# Mutating a minibinder against a Pinibacter acyl-CoA thioesterase

The target is an acyl-CoA thioesterase from Pinibacter, or possibly one domain of it: MQEPVGDVYAHTIAVEANDIDELGHVNNIVYVRWVQEAAAAHWNYLADEETKRENAWVVVRHEIDYLSPALISDDVVAKTWVGESGGAKSVRYVDVCSATGKIFAKAKTTWCLLSAQNMRPKRIDEKMLAVLFKK

The starting design is a minibinder of 81 residues: HFNFKLPSFFFFFLLDYLKAREKMGGSDDEDDDMRAIDEELQRFYALVEEVMAAYGGAGALSPEEIQYRAQLLLEERERQQ

In silico complex, binder last:
Amino acid sequence: MQEPVGDVYAHTIAVEANDIDELGHVNNIVYVRWVQEAAAAHWNYLADEETKRENAWVVVRHEIDYLSPALISDDVVAKTWVGESGGAKSVRYVDVCSATGKIFAKAKTTWCLLSAQNMRPKRIDEKMLAVLFKK
Amino acid sequence: HFNFKLPSFFFFFLLDYLKAREKMGGSDDEDDDMRAIDEELQRFYALVEEVMAAYGGAGALSPEEIQYRAQLLLEERERQQ
């Protein structure tokens, strides 16, 4: 079950001509970019400048279901929220949708927290959980 | 252009990551869980470097294409073990 357990962040996406394949559909690889952009936008919203300077995130794994093709004419929104987080890893969900609620793709991305000082994994502590869940 | 061009630390920073790790050297004061995750990351980002080399360097493919292909290689190699 991928229901949101925290605040859902909406990230507006502009579909561009370069995103479109020969069939007029958004290329599947573009959804990967959108998923990462939505995660970055949400992190930028959640974290203050000090937190952003001290921490970095890297992708461990993307799991994406491509459910319906988006078109250049679509108004696209990526809705994202943080899920299970522990150790040094945090799971993030992204639903890529139309403005009317049609789901184009559903993504589960595993991110790893790094110290920006030495680029090694660091444990997600209670302070970081408060940032991720906006407490 | 709200938050579409974030620093490399958040999205793709293979060379910066590897350089930072090399300069910092190894450390034995990390716990076993963090060390295991670190080794997992190093394996994945080694595949990122491999994809970049196969396609003529970083500029030949978009960052997301490189990462996606590296993930496919990782999954394929794990199935063979």

The site centers on a target strand running from N55 to H62, with a nonpolar stretch at V58, V59 and V60. Nearby, a target helix presents I29, V32, R33 and Q36. The target also offers a largely nonpolar surface at A88, C112, L114, M119 and P121, alongside the positively charged K89, R120, K122 and R123.

Every structure and binding outcome here is computed rather than measured. Each trial mutates the best design so far, called the reference, and is compared with it.

## Trial 1: D31->P

With D31->P, in a binder loop, predicted affinity rises. The aspartate forms a salt bridge with the target's R123, which the proline only grazes. Elsewhere, binder M24 gains contact with target R120, and binder L41 and F44 with target V60. Proline restricts the backbone, so it may settle the loop in a way that outweighs the lost charge pair. This design becomes the reference.

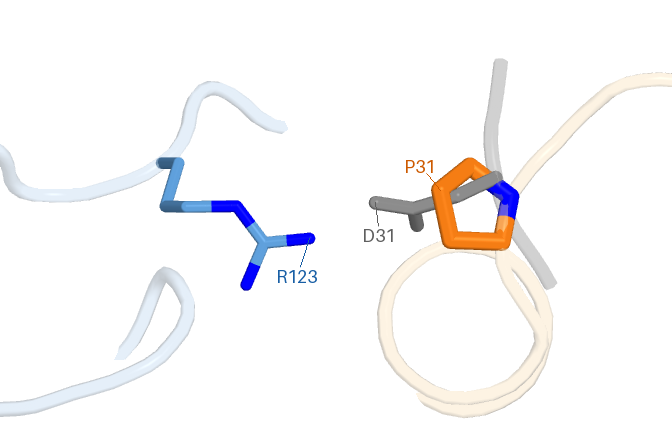
D31->P beside target R123, with the old side chain in gray, the new one in orange and the target in blue. Each close-up shows one of several predicted models, with close polar atoms joined by dashes; the description keeps to bonds found in a majority of the models.

## Trial 2: L74->Q

L74->Q, in the binder's third helix, scores below the reference. Leucine rests against the target's R61, while glutamine hardly reaches it, and the pose shifts. Arginine has a nonpolar stem beneath its charged tip, which may suit leucine better than a polar amide.

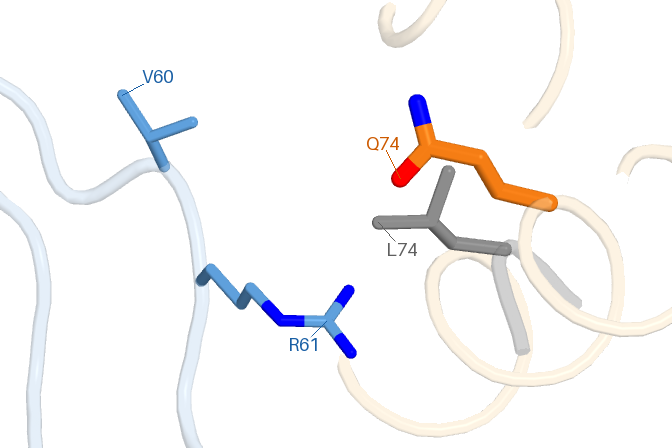
L74->Q with target V60 and R61.

## Trial 3: F4->M and M34->Q

When F4->M and M34->Q are made together, predicted affinity falls sharply. Binder position 4, in a loop, has no consistent target contact in either form. M34, in the second helix, lies across the target's G87, A88 and P121, and glutamine keeps only P121. Losing that nonpolar cover is a plausible cause, though the trial cannot separate the two mutations.

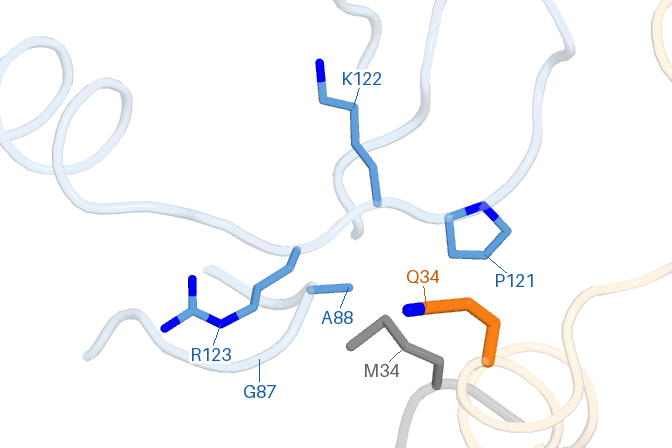
M34->Q with target G87, A88, P121, K122 and R123.

## Trial 4: L6->V and E40->D

The pair L6->V and E40->D scores below the reference. Neither residue at binder loop position 6 holds a contact with the target. In the second helix, E40 forms a salt bridge with the target's K89 that aspartate does not. The same charge on a side chain one carbon shorter probably lacks the reach, although L6->V may also contribute.

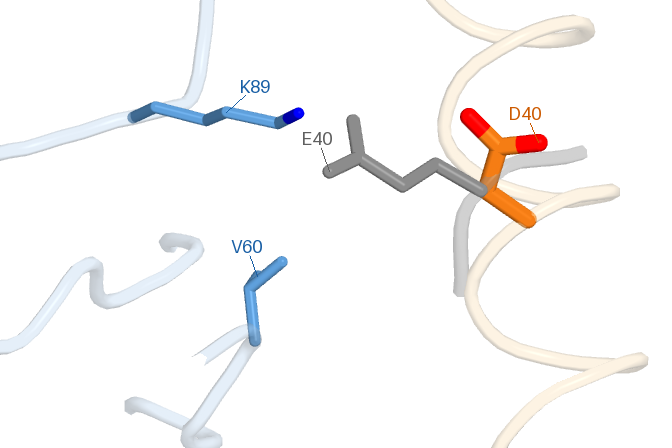
E40->D with target V60 and K89.

## Trial 5: D33->N

Predicted affinity falls with D33->N, in the binder's second helix. In the reference, this aspartate makes a salt bridge with the target's R123, whereas asparagine merely brushes it. The two side chains are nearly the same size and shape, which points to the negative charge as the useful feature.

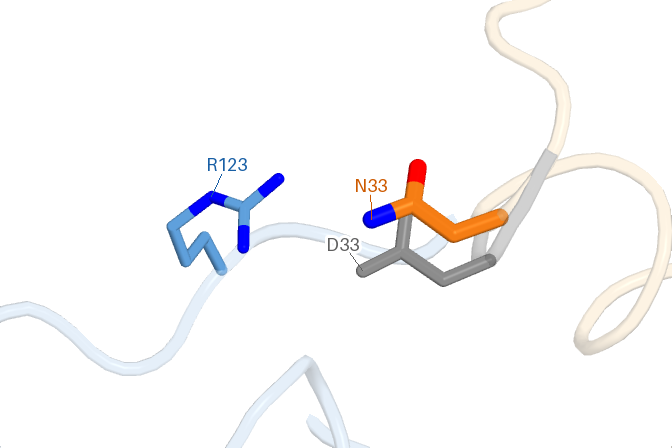
D33->N with target R123.

## Trial 6: E64->M

E64->M, in the third helix, lowers predicted affinity. Glutamate sits against the target's I29, V32 and R33 and pairs with the charge of R33. Methionine still touches I29 and R33 but gives up V32 and the salt bridge. The binder also shifts, and its A20 leaves target M119, so the cost may extend beyond the mutated position.

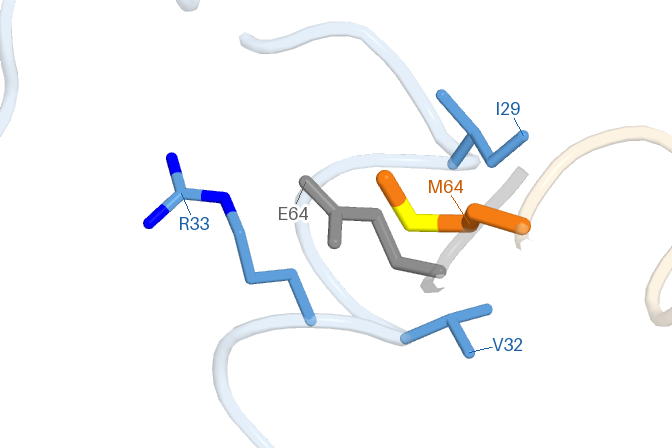
E64->M with target I29, V32 and R33.

## Trial 7: S8->P

With S8->P, in the first helix, the design scores below the reference. Serine only skims the target's Q36, while proline lies against the target's K52 in an altered pose. New contacts form near the binder's N-terminus, but binder A20 loses target M119 and binder Y45 loses target V58. The new packing seems not to repay what the movement costs.

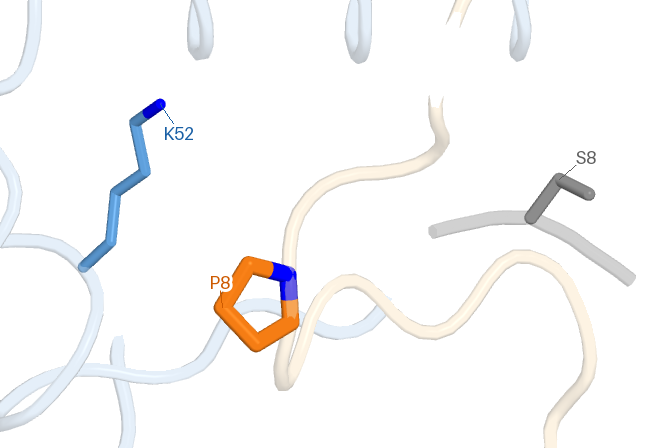
S8->P with target K52, the old binder overlaid on the new pose.

## Trial 8: L41->G

L41->G, in the second helix, scores far below the reference. Leucine nestles among the target's V60, C112 and P121. The glycine variant cannot be placed reliably on the target, so its contacts are unknown. Removing the side chain probably leaves a hole in the nonpolar interface, and glycine may also weaken the helix.

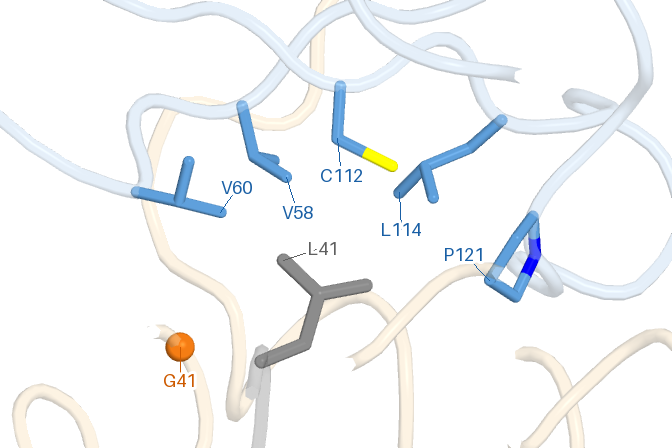
L41->G with target V58, V60, C112, L114 and P121, the variant overlaid on the earlier design's pose.

## Trial 9: L6->N

L6->N leaves predicted affinity about where it was. Neither leucine nor asparagine at this binder loop position makes a lasting target contact, which may be why the swap from nonpolar to polar matters little. The reference keeps its leucine.

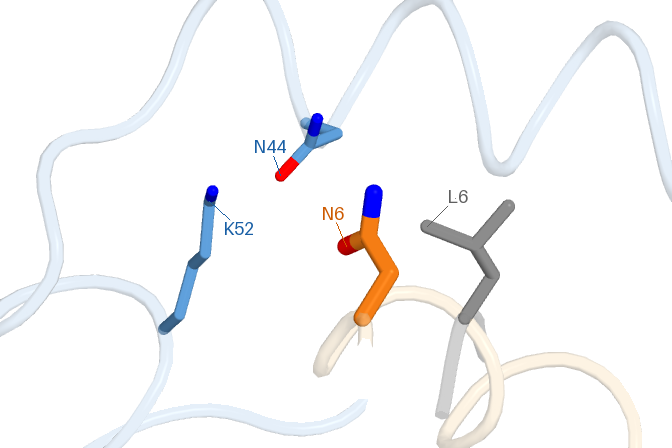
L6->N with target N44 and K52, the old binder overlaid on the new pose.

## Trial 10: S8->D

Predicted affinity falls when the first helix takes S8->D. Serine's faint contact with the target's Q36 gives way to an aspartate with no regular partner. The pose moves, parting binder M24 from target R120 and binder Q67 from target V32. As with proline here, the effect may be indirect, since the residue's own contacts do not explain it.

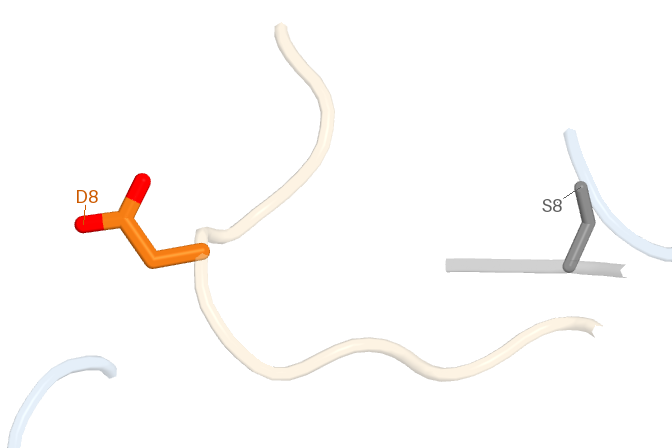
S8->D, the old binder overlaid on the new pose, with no target residue near enough to draw.

## Trial 11: Y68->H

Y68->H, in the third helix, scores about level with the reference and is not kept. Tyrosine covers the target's I29 and V32, while the smaller histidine just grazes I29. The salt bridge between binder E64 and target R33 also disappears. The contacts do not explain why these losses cost so little, but the result cautions against blaming that bridge alone for E64->M.

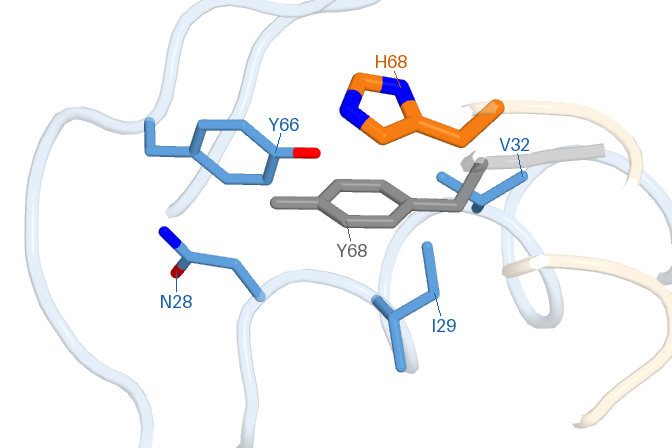
Y68->H with target N28, I29, V32 and Y66.

## Trial 12: Q67->E

With Q67->E, in the third helix, predicted affinity falls. Glutamine touches the target's V32, V59 and H62 and hydrogen bonds to its Q36. Glutamate retains only H62, and the binder repositions. Although similar in shape, a charged carboxylate is probably harder to accommodate beside two valines than a neutral side chain.

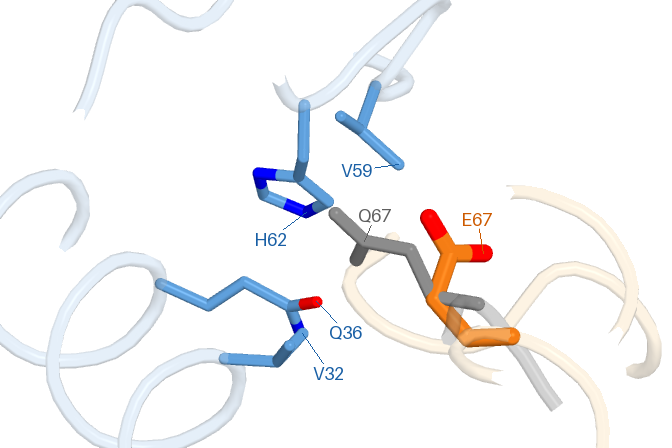
Q67->E with target V32, Q36, V59 and H62.

## Trial 13: G26->P and I37->V

Together, G26->P and I37->V score above the reference. The loop glycine has no stable target contact, and proline only lightly meets the target's R120. In the second helix, valine sits on the target's A88 and P121, as isoleucine does. Binder E30 loses its salt bridge with target R120, so the contacts offer no clear explanation. A stiffer loop or a better fit for the smaller side chain could help, but neither mutation can be credited alone. Both are carried forward.

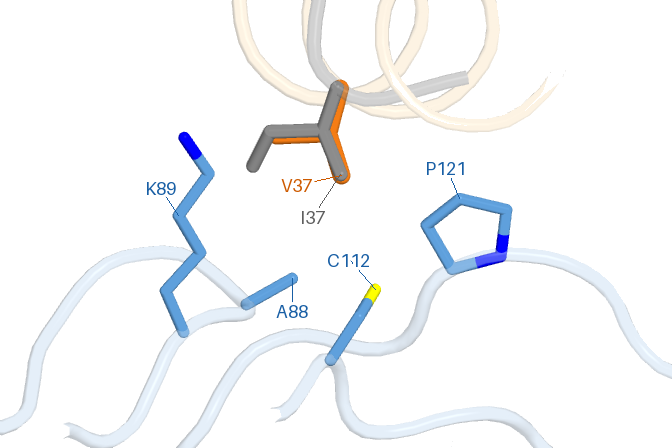
I37->V with target A88, K89, C112 and P121.

## Trial 14: E65->R

E65->R, in the third helix, scores below the new reference. Both side chains lean on the target's I29, so that contact does not account for the difference. Reversing the charge may be unfavorable near the target helix that carries R33. Farther away, binder M24 loses target M119 and binder V37 loses target A88.

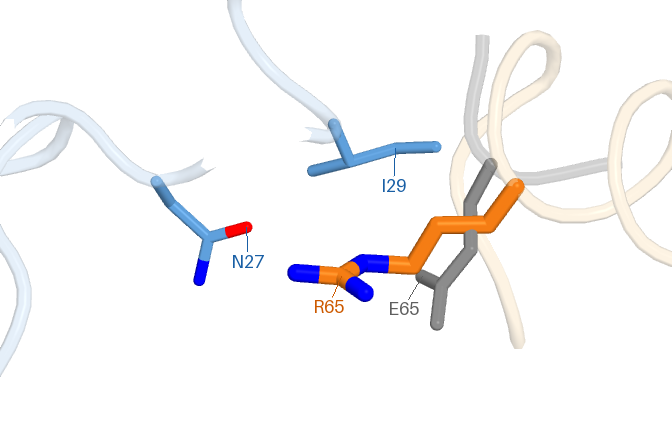
E65->R with target N27 and I29.

## Trial 15: Q71->T

Predicted affinity falls with Q71->T, also in the third helix. Glutamine lies against the target's H62 and hydrogen bonds to its backbone. Threonine contacts target R61 instead, and binder Q67 loses its hydrogen bond to target Q36. The short, branched side chain probably cannot span the distance to the strand's backbone.

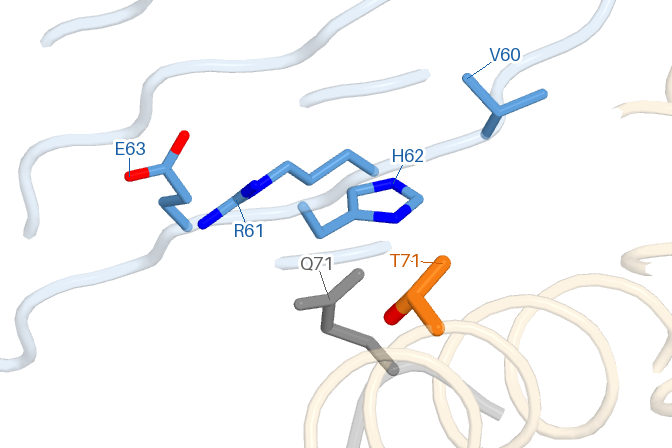
Q71->T with target V60, R61, H62 and E63.

## Trial 16: S8->P and Q67->M

Combining S8->P and Q67->M leaves predicted affinity essentially unchanged, and neither is kept. Binder S8 now just grazes the target's K52, and proline finds no consistent contact. At binder position 67, methionine keeps the target's V32 and V59 but loses H62 and the hydrogen bond to Q36. This fits the idea that a neutral side chain suits those valines. However, S8->P alone scores below an earlier reference, so opposing effects could be canceling out.

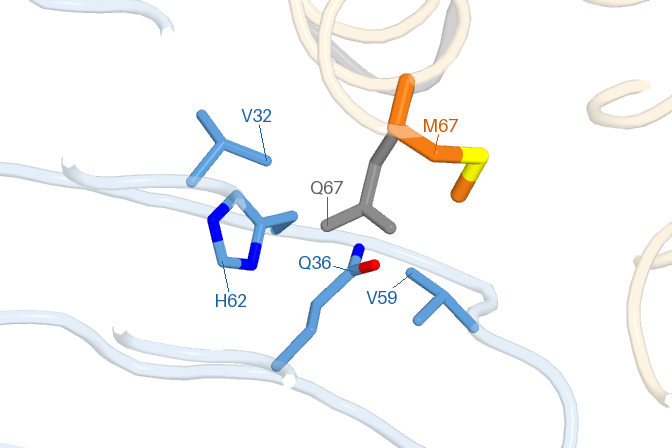
Q67->M with target V32, Q36, V59 and H62.

## Trial 17: F44->K

With F44->K, in the second helix, predicted affinity rises. Phenylalanine rests on the target's V59 and V60, whereas lysine hydrogen bonds to their backbone. Binder L41 also trades target V60 for V58. Even a nonpolar stretch of strand can expose carbonyl oxygens, and lysine's long side chain and amino group appear well suited to reaching them. The mutation is kept.

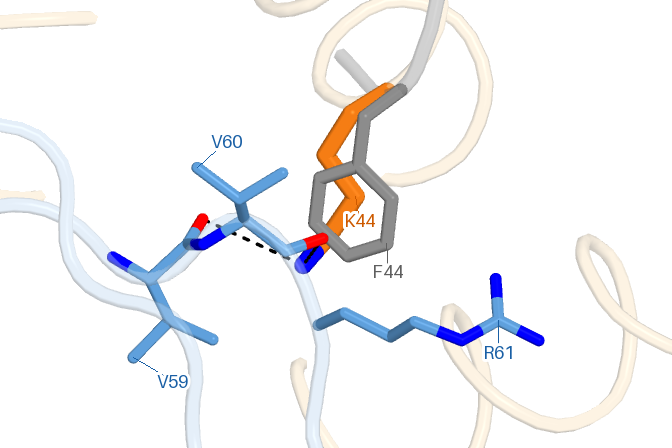
F44->K with target V59, V60 and R61.

## The design with G26->P, D31->P, I37->V and F44->K

The best design comes from trial 17. It scores far above the starting design, and its interface is predicted with confidence.

Its sequence is: HFNFKLPSFFFFFLLDYLKAREKMGPSDDEPDDMRAVDEELQRKYALVEEVMAAYGGAGALSPEEIQYRAQLLLEERERQQ

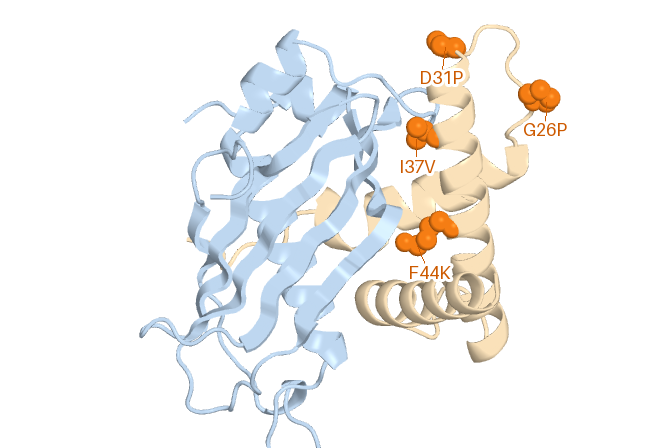
The whole final complex, with the target in pale blue, the binder in pale orange and the side chains that differ from the start as orange spheres.

## What this target wants from a binder

The predictions favor a nonpolar face on the binder's second helix. In the final model, binder M34 covers the target's G87, A88 and P121, binder V37 meets its K89 and P121, and binder L41 sits on its V58 and C112. The steepest falls in predicted affinity come with replacing L41 or, in a paired mutation, M34. The binder's Y17, A20 and Y45 add further packing, though no trial tests them.

Around that face, the predictions favor acidic side chains that reach the target's basic ones: binder D33 for target R123, and probably glutamate at binder position 40 for target K89. Binder D38 pairs with target R120 but is untested. Salt bridges from the preceding loop appear more dispensable, and proline is favored at binder position 31 and possibly at 26.

Along the target strand from V59 to H62, the favored side chains are long ones that hydrogen bond to the backbone, as binder K44 and Q71 do. The binder's third helix also scores best with glutamates at 64 and 65, a neutral side chain at 67 and leucine at 74, while positions 6 and 68 look more tolerant.

The predictions argue against stripping the nonpolar anchors, shortening side chains that reach polar partners, or neutralizing binder D33. They also disfavor a positive charge at binder position 65, a negative one at 67, and proline or aspartate alone at 8, where even a residue with little contact can change the modelled pose.